# Designing a nanobody against an aldo/keto reductase

The target is an aldo/keto reductase from Actinomycetes, possibly one domain of it: MTVGLELPHVPVPLAPLVLGTMTFGDTADRSTAAAMVDAALDAGITGVDTANGYAGGESERILAELLPGRRERVVLATKAGIPHPDQGEHAPLSGKGLRAALDGSLKRLGTDHVDLFYLHASAVPPVSSQGTATSPS

The starting nanobody, numbered sequentially like the target: QVQLVESGGGLVQAGGSLRLSCAASRSDVFLLLMGWYRQAPGKQRELVADIESDGSTDYADSVKGRFTIARDNAKNTAYLQMNSLKPEDTAVYYCNALELSPVFRTLWGQGTQVTVSS

Co-folded model of the target and the binder:
């Protein structure tokens, strides 16, 4: 496999629990986040889930400091699709917007790949359930 | 696996035209973004033009008004019409696409040579 290819690759078994990192860089400082990652890995959690919007990108930056030497022990996922500065003037759900978002995440994470990259659920417009159907198009 | 197959390159005199095509090997995949990059000898690869699945386009300043990108979503095929060609357009042109499946994937074509003689 070559650097720069986006490959769905799961080198370790995925445990039923995933470490969420929404608090990293917000209510969990770097030392608290480090303890949480250590505890999760010691407990056999292999999934680490982040997003480009978590703490303005700080969650991804903290993970870049915590995963070296153990990157291969985790299934790393990030997400995009909510407005983010990385996309510049591109629409958040456009191909160029999503490509720019992934590039920004890889820089903050300090890695050449993530195992999963997917849409942030809140980026998808809701379908109305109030008796008026509005289909996203 | 999805492959991008490029065609339409070649040798042309300055002021002439060429039309590049880039077809995905499968029609049952969704491509968010398709486009072309080019690389002249000793230079970095640069974006030429791209087109979103909704038809929105973007062009490098050096080709605006001369090149037109289009796509046929049913065939997963993109076309680059290159008019008023100049010797500085000489390069290898690479098709590029962003595929959406459960994860995003970047696809590249093999490249096609365009040579513009004066």
């Amino acid at each position: 496999m070559t650097v720069g290819l986006e490959l769905p690759h799961v080198p370790v078994p995925l445990a039923p629990l995933v470490l969420g990192t929404m608090t990293f860089g917000d209510t969990a400082d770097r030392s608290t986040a480090a303890a949480m990652v250590d505890a999760a890995l010691d407990a056999g959690i292999t999934g680490v889930d982040t997003a480009n919007g978590y703490a303005g990108g700080e969650s991804e930056r903290i993970l870049a400091e915590l995963l070296p030497g153990r990157r291969e022990r985790v299934v790393l996922a990030t997400k995009a699709g909510i407005p983010h500065p990385d996309q510049g003037e591109h629409a958040p759900l456009s191909g160029k917007g999503l490509r720019a978002a992934l590039d920004g995440s890889l820089k903050r994470l300090g890695t050449d790949h993530v195992d999963l990259f997917y849409l942030h659920a809140s980026a998808v417009p809701p379908v109305s359930s109030q008796g008026t159907a509005t289909s996203p198009s | 696996q999805v492959q991008l197959v490029e065609s339409g390159g070649g040798l042309v005199q300055a002021g002439g035209s060429l039309r590049l095509s880039c077809a995905a090997s499968r029609s049952d995949v969704f491509l968010l973004l398709m486009g072309w990059y080019r690389q002249a000898p000793g230079k970095q690869r640069e974006l030429v033009a791209d087109i979103e699945s909704d038809g929105s386009t973007d062009y490098a300043d050096s080709v605006k008004g001369r090149f037109t990108i289009a796509r046929d979503n049913a065939k997963n095929t993109a076309y680059l019409q290159m008019n008023s060609l100049k010797p500085e357009d000489t390069a290898v042109y690479y098709c590029n696409a962003l595929e959406l499946s459960p994860v995003f994937r970047t696809l590249w074509g093999q490249g096609t040579q365009v040579t513009v003689s004066s």

All structures and binding effects here are computed, not measured.

## Design 1: Leu33 to Asp, Glu52 to Leu, Ala97 to Val

These replacements in the binder seem to diminish predicted affinity. In the starting design, our first incumbent, Leu33 (CDR1) rests against target Gly95 and Lys96, Glu52 (CDR2) hydrogen-bonds to their backbone, and Ala97 (CDR3) grazes target Arg99. The variant has no reliable placement, but leucine cannot make those side-chain hydrogen bonds, a plausible cost.

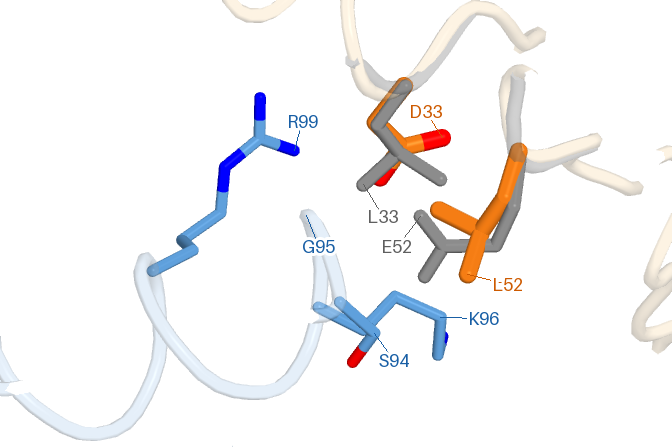
Leu33 to Asp and Glu52 to Leu overlaid on the incumbent's pose near target Gly95 and Lys96, with old side chains gray, new ones orange and target residues blue. These views use one predicted model apiece and draw its polar contacts as dashes; the discussion ignores those that don't recur across predictions.

## Design 2: Asn96 to Ser, Phe104 to Asp

Against the incumbent, this pair likely loses on predicted binding. In CDR3, Asn96 hydrogen-bonds to target Arg99, and Phe104 lies against target Leu98, Phe117 and Leu119. No dependable pose emerges, perhaps because a carboxylate suits that hydrophobic patch poorly.

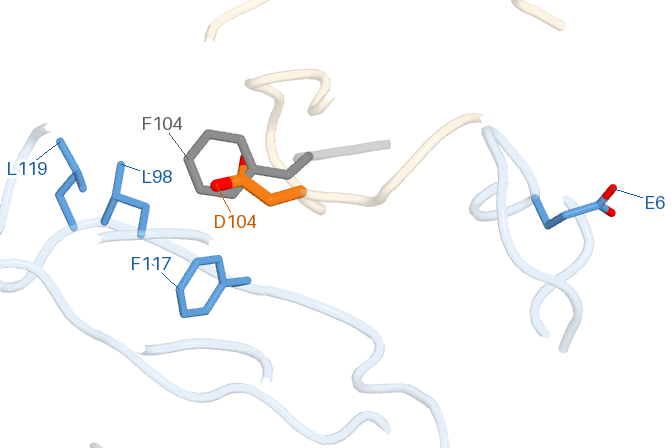
Phe104 to Asp beside target Leu98, Phe117 and Leu119.

## Design 3: Asp50 to Glu, Asn96 to Tyr, Phe104 to Asn

According to the structural model, this combination decreases binding, and its position on the target is uncertain. Asp50 (CDR2) forms a salt bridge with target Lys96; glutamate keeps the charge but changes the reach. Tyrosine may crowd target Arg99, and asparagine offers less hydrophobic surface than Phe104.

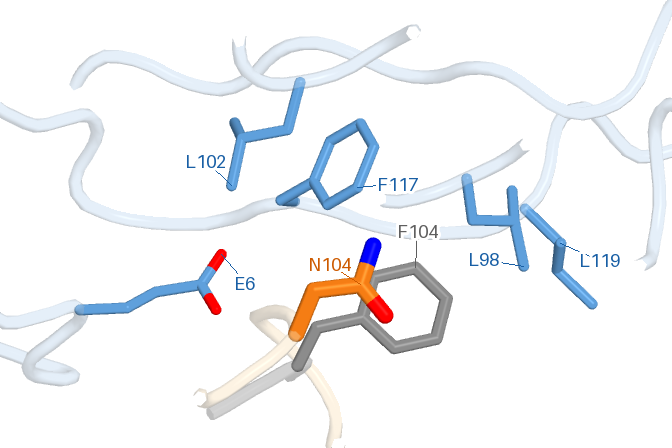
Phe104 to Asn overlaid on the incumbent's pose near target Leu98, Phe117 and Leu119.

## Design 4: Glu52 to Asp, Asn96 to Tyr, Leu98 to Ile

Set beside the incumbent, this variant is predicted to bind more weakly. It shortens the acid at 52, enlarges the partner of target Arg99, and moves the branch point of binder Leu98 (CDR3), which touches target Gly95. Without a trustworthy pose, we cannot separate these effects.

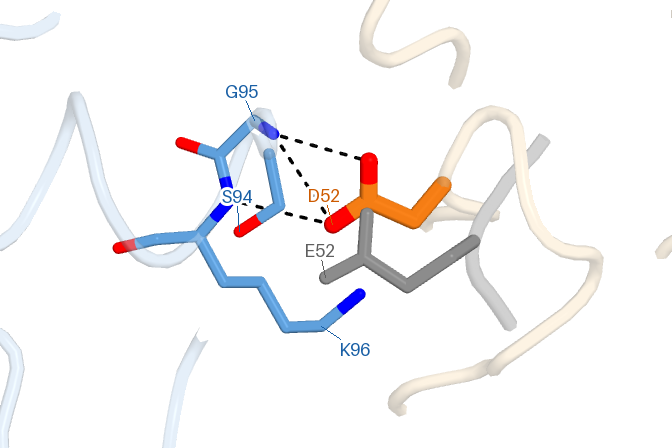
Glu52 to Asp beside target Ser94, Gly95 and Lys96.

## Design 5: Leu32 to Lys, Leu98 to Phe, Val103 to Arg

This binder is expected to bind less avidly than the incumbent. Binder Leu32 (CDR1) and Leu98 both contact target Gly95, while Val103 (CDR3) brushes target Phe117. Added charge or bulk may disturb these contacts, though the model cannot place the variant.

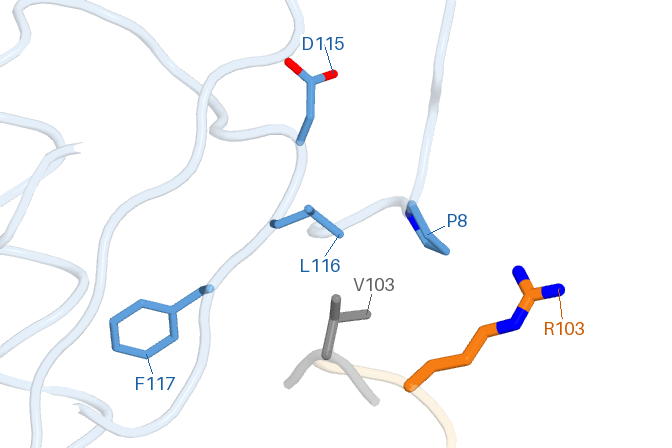
Val103 to Arg overlaid on the incumbent's pose near target Asp115 and Phe117.

## Design 6: Asp50 to Leu, Glu52 to Ile, Arg105 to Lys

The computed verdict is an impaired binder, with no settled pose. Aliphatic side chains can supply neither Asp50's salt bridge to target Lys96 nor Glu52's backbone hydrogen bonds, which may explain the loss. Arg105 (CDR3) has no consistent contact to give up.

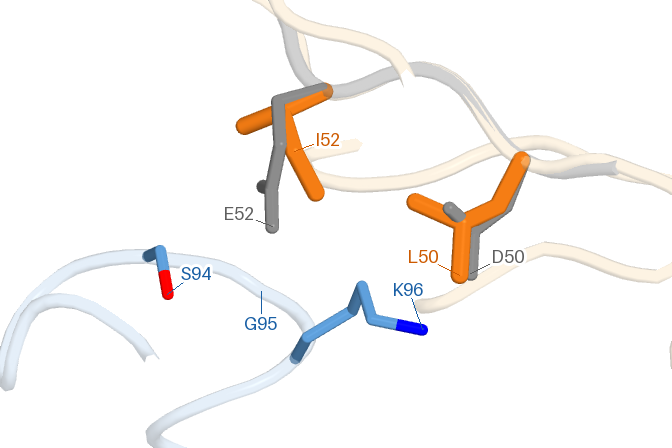
Asp50 to Leu and Glu52 to Ile overlaid on the incumbent's pose near target Gly95 and Lys96.

## Design 7: Leu33 to Ala, Arg105 to His

These replacements seem to leave predicted affinity about intact, so the incumbent stays. Alanine gives up Leu33's packing and only skims target Gly95. However, the pose shifts, His105 meets target Pro8, and binder Pro102 gains a backbone hydrogen bond with target Leu119. Gains may offset losses.

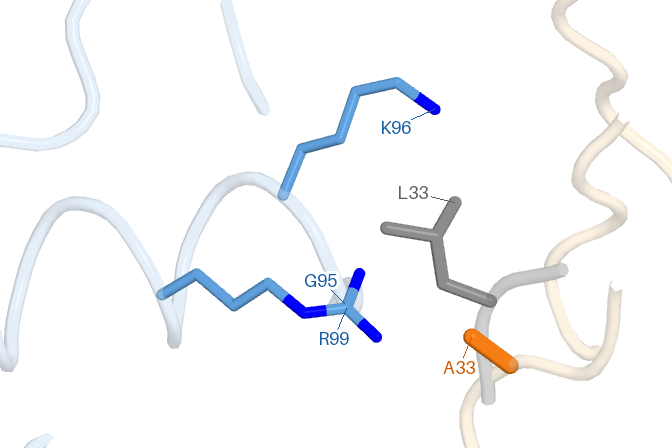
Leu33 to Ala beside target Gly95, Lys96 and Arg99.

## Design 8: Ser101 to Tyr, Val103 to Arg

This CDR3 pair likely loses to the incumbent on modelled binding and yields no credible pose. Ser101 has no lasting contact, and Val103 only brushes target Phe117. Arg103 recurs from Design 5, making it a suspect, although it is never tested alone.

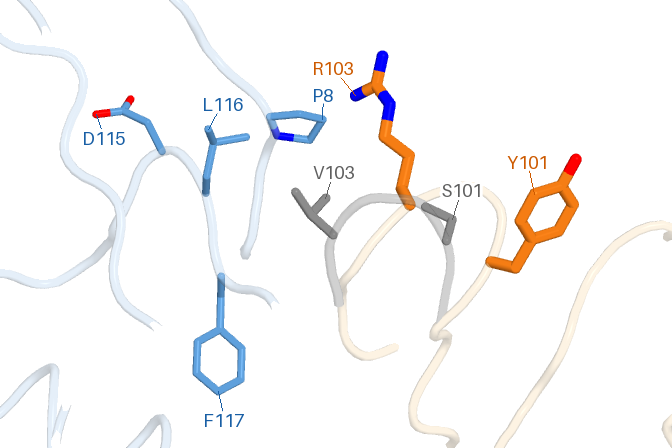
Ser101 to Tyr and Val103 to Arg overlaid on the incumbent's pose near target Pro8 and Phe117.

## Design 9: Leu32 to Tyr, Glu52 to Asp, Leu98 to Ile

In the model, these replacements decrease binding and leave the placement unresolved. All three original side chains contact target Gly95. Glycine lets neighbors approach the backbone closely, so reshaping three at once may spoil the fit.

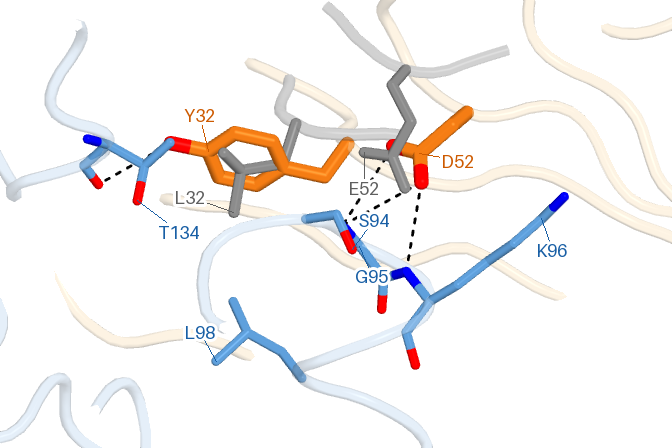
Leu32 to Tyr and Glu52 to Asp near target Gly95, Lys96 and Leu98.

## Design 10: Glu52 to Thr, Val103 to Lys, Arg105 to Ile

Of variant and incumbent, the variant is computed to bind more weakly. Threonine may not reach the target backbone that Glu52 binds, lysine adds charge near target Phe117, and Ile105 replaces a residue without regular contacts. No firm pose tests these ideas.

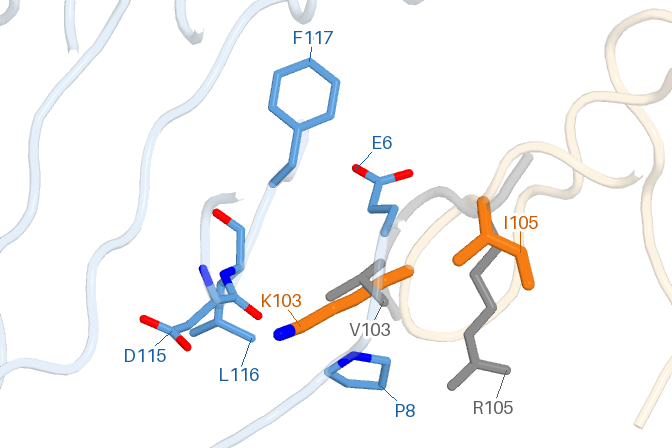
Val103 to Lys and Arg105 to Ile overlaid on the incumbent's pose near target Pro8 and Phe117.

## Design 11: Leu33 to Arg, Val103 to His

We expect this binder to hold the target less avidly, and its pose is uncertain. Arginine puts positive charge where Leu33 touches target Lys96, possibly causing repulsion. Histidine also changes the light contact with target Phe117.

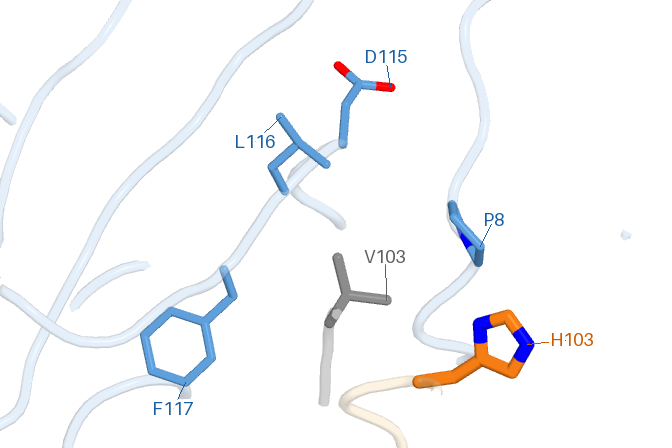
Val103 to His overlaid on the incumbent's pose near target Asp115 and Phe117.

## Design 12: Glu52 to Ser, Pro102 to Arg, Thr106 to Ser

The predicted verdict is an impaired binder that the model cannot position. In CDR3, Pro102 grazes target Tyr118 and Thr106 has no steady partner. Removing proline may loosen the loop, and Ser52 may miss the target backbone.

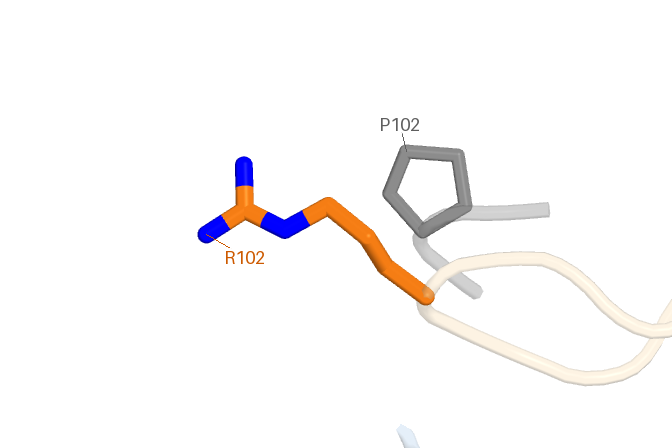
Pro102 to Arg overlaid on the incumbent's pose, with no target residue close enough to draw.

## Design 13: Leu100 to Ile, Thr106 to Ile

This CDR3 pair seems to enhance predicted affinity and becomes the incumbent. The pose shifts, and Ile106 packs against target Arg99 and Leu102, where threonine made no stable contact. Position 100 lacks a steady partner before and after. Added nonpolar contact with the target helix is a plausible cause, though neither replacement is isolated.

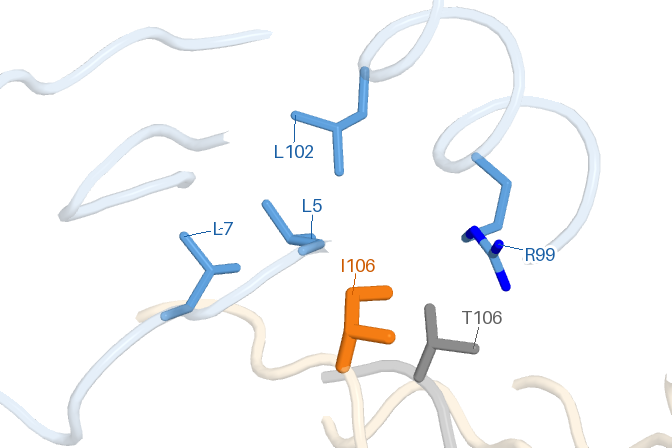
Thr106 to Ile near target Leu7, Arg99 and Leu102.

## Design 14: Asp50 to Tyr, Leu98 to Ala

Against the new incumbent, this pair likely loses by a wide margin on predicted binding. Tyrosine cannot form Asp50's salt bridge with target Lys96, and alanine removes most of the side chain touching target Gly95. Either loss could explain why no convincing pose remains.

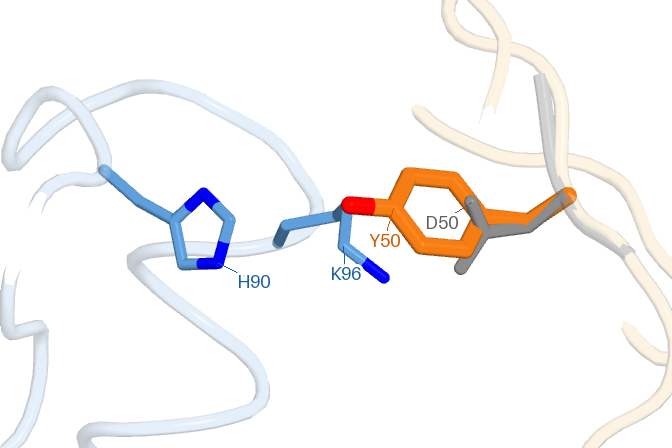
Asp50 to Tyr overlaid on the incumbent's pose near target His90 and Lys96.

## Design 15: Ser53 to Asn, Asn96 to Ser, Ser101 to Tyr

According to the model, this combination greatly increases binding, and all three replacements carry forward. Ser96 keeps the hydrogen bond to target Arg99, while positions 53 (CDR2) and 101 still lack steady contacts. The pose shifts: binder Leu33, Leu98 and framework Tyr37 now pack around that arginine. Binder Asp58, Val103 and Phe104 lose packing against target Lys96, Tyr118 and Leu98, respectively.

The smaller serine may let Arg99 settle deeper. Yet Ser96 and Tyr101 each appear in an earlier losing design, so context matters.

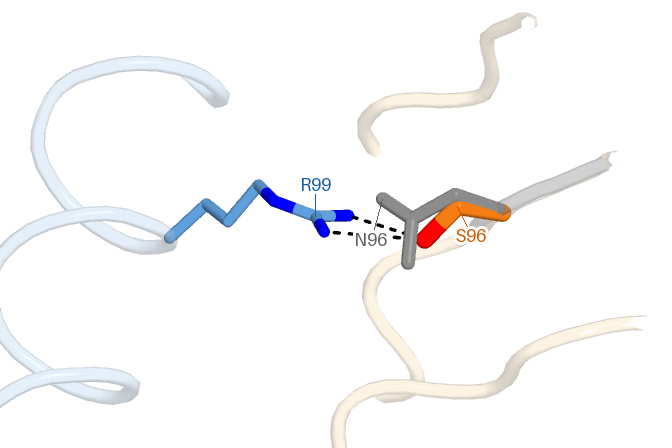
Asn96 to Ser beside target Arg99, with the old binder overlaid on the new pose.

## Design 16: Glu52 to Asp, Tyr101 to Arg, Phe104 to Ser

Compared with the incumbent, this variant is predicted to bind more tightly and takes its place. Asp52 keeps the hydrogen bond to the target Gly95 backbone but loses that to Lys96. Position 101 still has no steady contact.

By now, Phe104 lies against target Leu102 and residues 114 to 117, with a backbone hydrogen bond to Val114. Serine retains that bond and the contacts with Leu102 and Phe117. Elsewhere, binder Asp58 regains packing on target Lys96, and binder Leu98 reaches target Leu102. These gains may compensate for the missing ring, but the contacts do not fully explain the improvement.

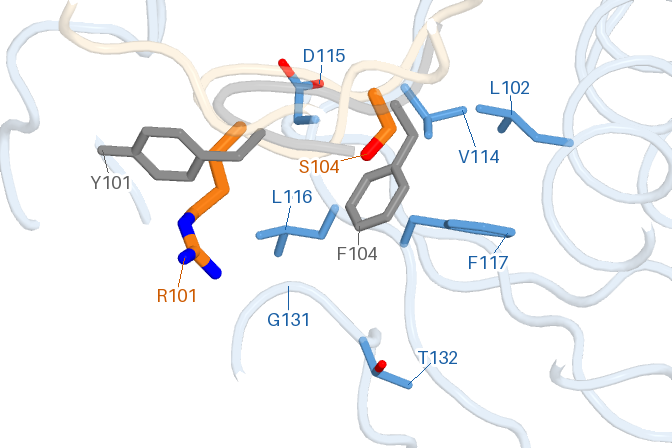
Phe104 to Ser and Tyr101 to Arg near target Leu102, Val114 and Phe117.

## Design 17: Arg26 to Thr, Phe30 to Lys

With these CDR1 replacements, the binder is expected to bind more avidly, and it becomes the incumbent. Neither old residue has a steady contact, nor does Thr26, but Lys30 forms a salt bridge with target Glu6. Binder Leu32 gains packing on target Val3 and Glu6, while Asp52 trades its Gly95 hydrogen bond for contact with Val3. The new charge pair plausibly anchors CDR1, though Thr26 may contribute indirectly.

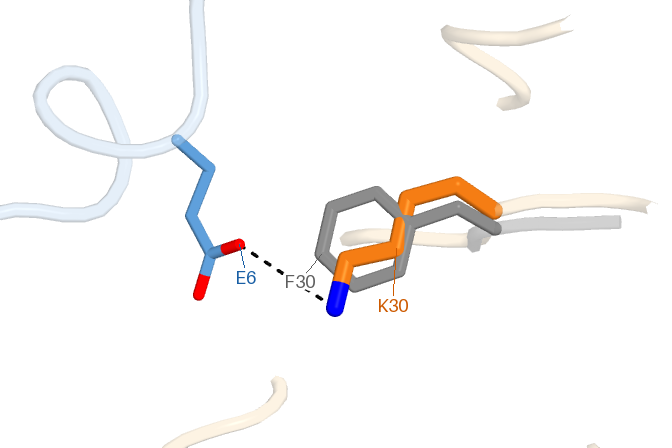
Phe30 to Lys beside target Glu6, with the old binder overlaid on the new pose.

## What this target wants from a binder

Design 17 is the overall best, with a confidently modelled interface and far better predicted binding than the start: QVQLVESGGGLVQAGGSLRLSCAASTSDVKLLLMGWYRQAPGKQRELVADIDNDGSTDYADSVKGRFTIARDNAKNTAYLQMNSLKPEDTAVYYCSALEIRPVSRILWGQGTQVTVSS

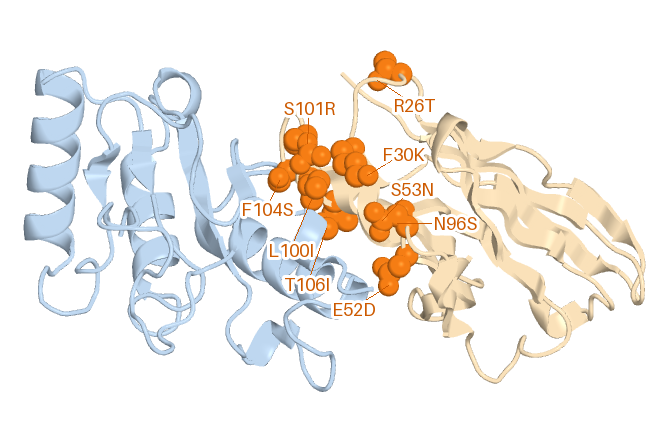
The final complex, with the target pale blue, the binder pale orange and side chains that differ from the start as orange spheres.

The predictions favor a binder that surrounds target Arg99, with hydrogen-bonding side chains at 37 and 96 (Tyr and Ser) and aliphatic ones at 33, 98 and 106. They also favor complementary charges: Asp50 and Asp58 for target Lys96, and Lys30 for target Glu6. Binder Asn53 and Arg101 end up hydrogen-bonding to that glutamate, the latter through its backbone, while Leu32 and Ile100 pack against it.

At binder position 104, the backbone pairs with target Val114, and a small serine suffices in the final pose. An acid stays at 52 in every improved design, although its partners change.

The results argue against removing the charge at 50 or putting a charged residue at 33, tyrosine at 96, or arginine, lysine or histidine at 103. These warnings are tentative: each comes from combined replacements, and a side chain present in a losing design can suit a different pose.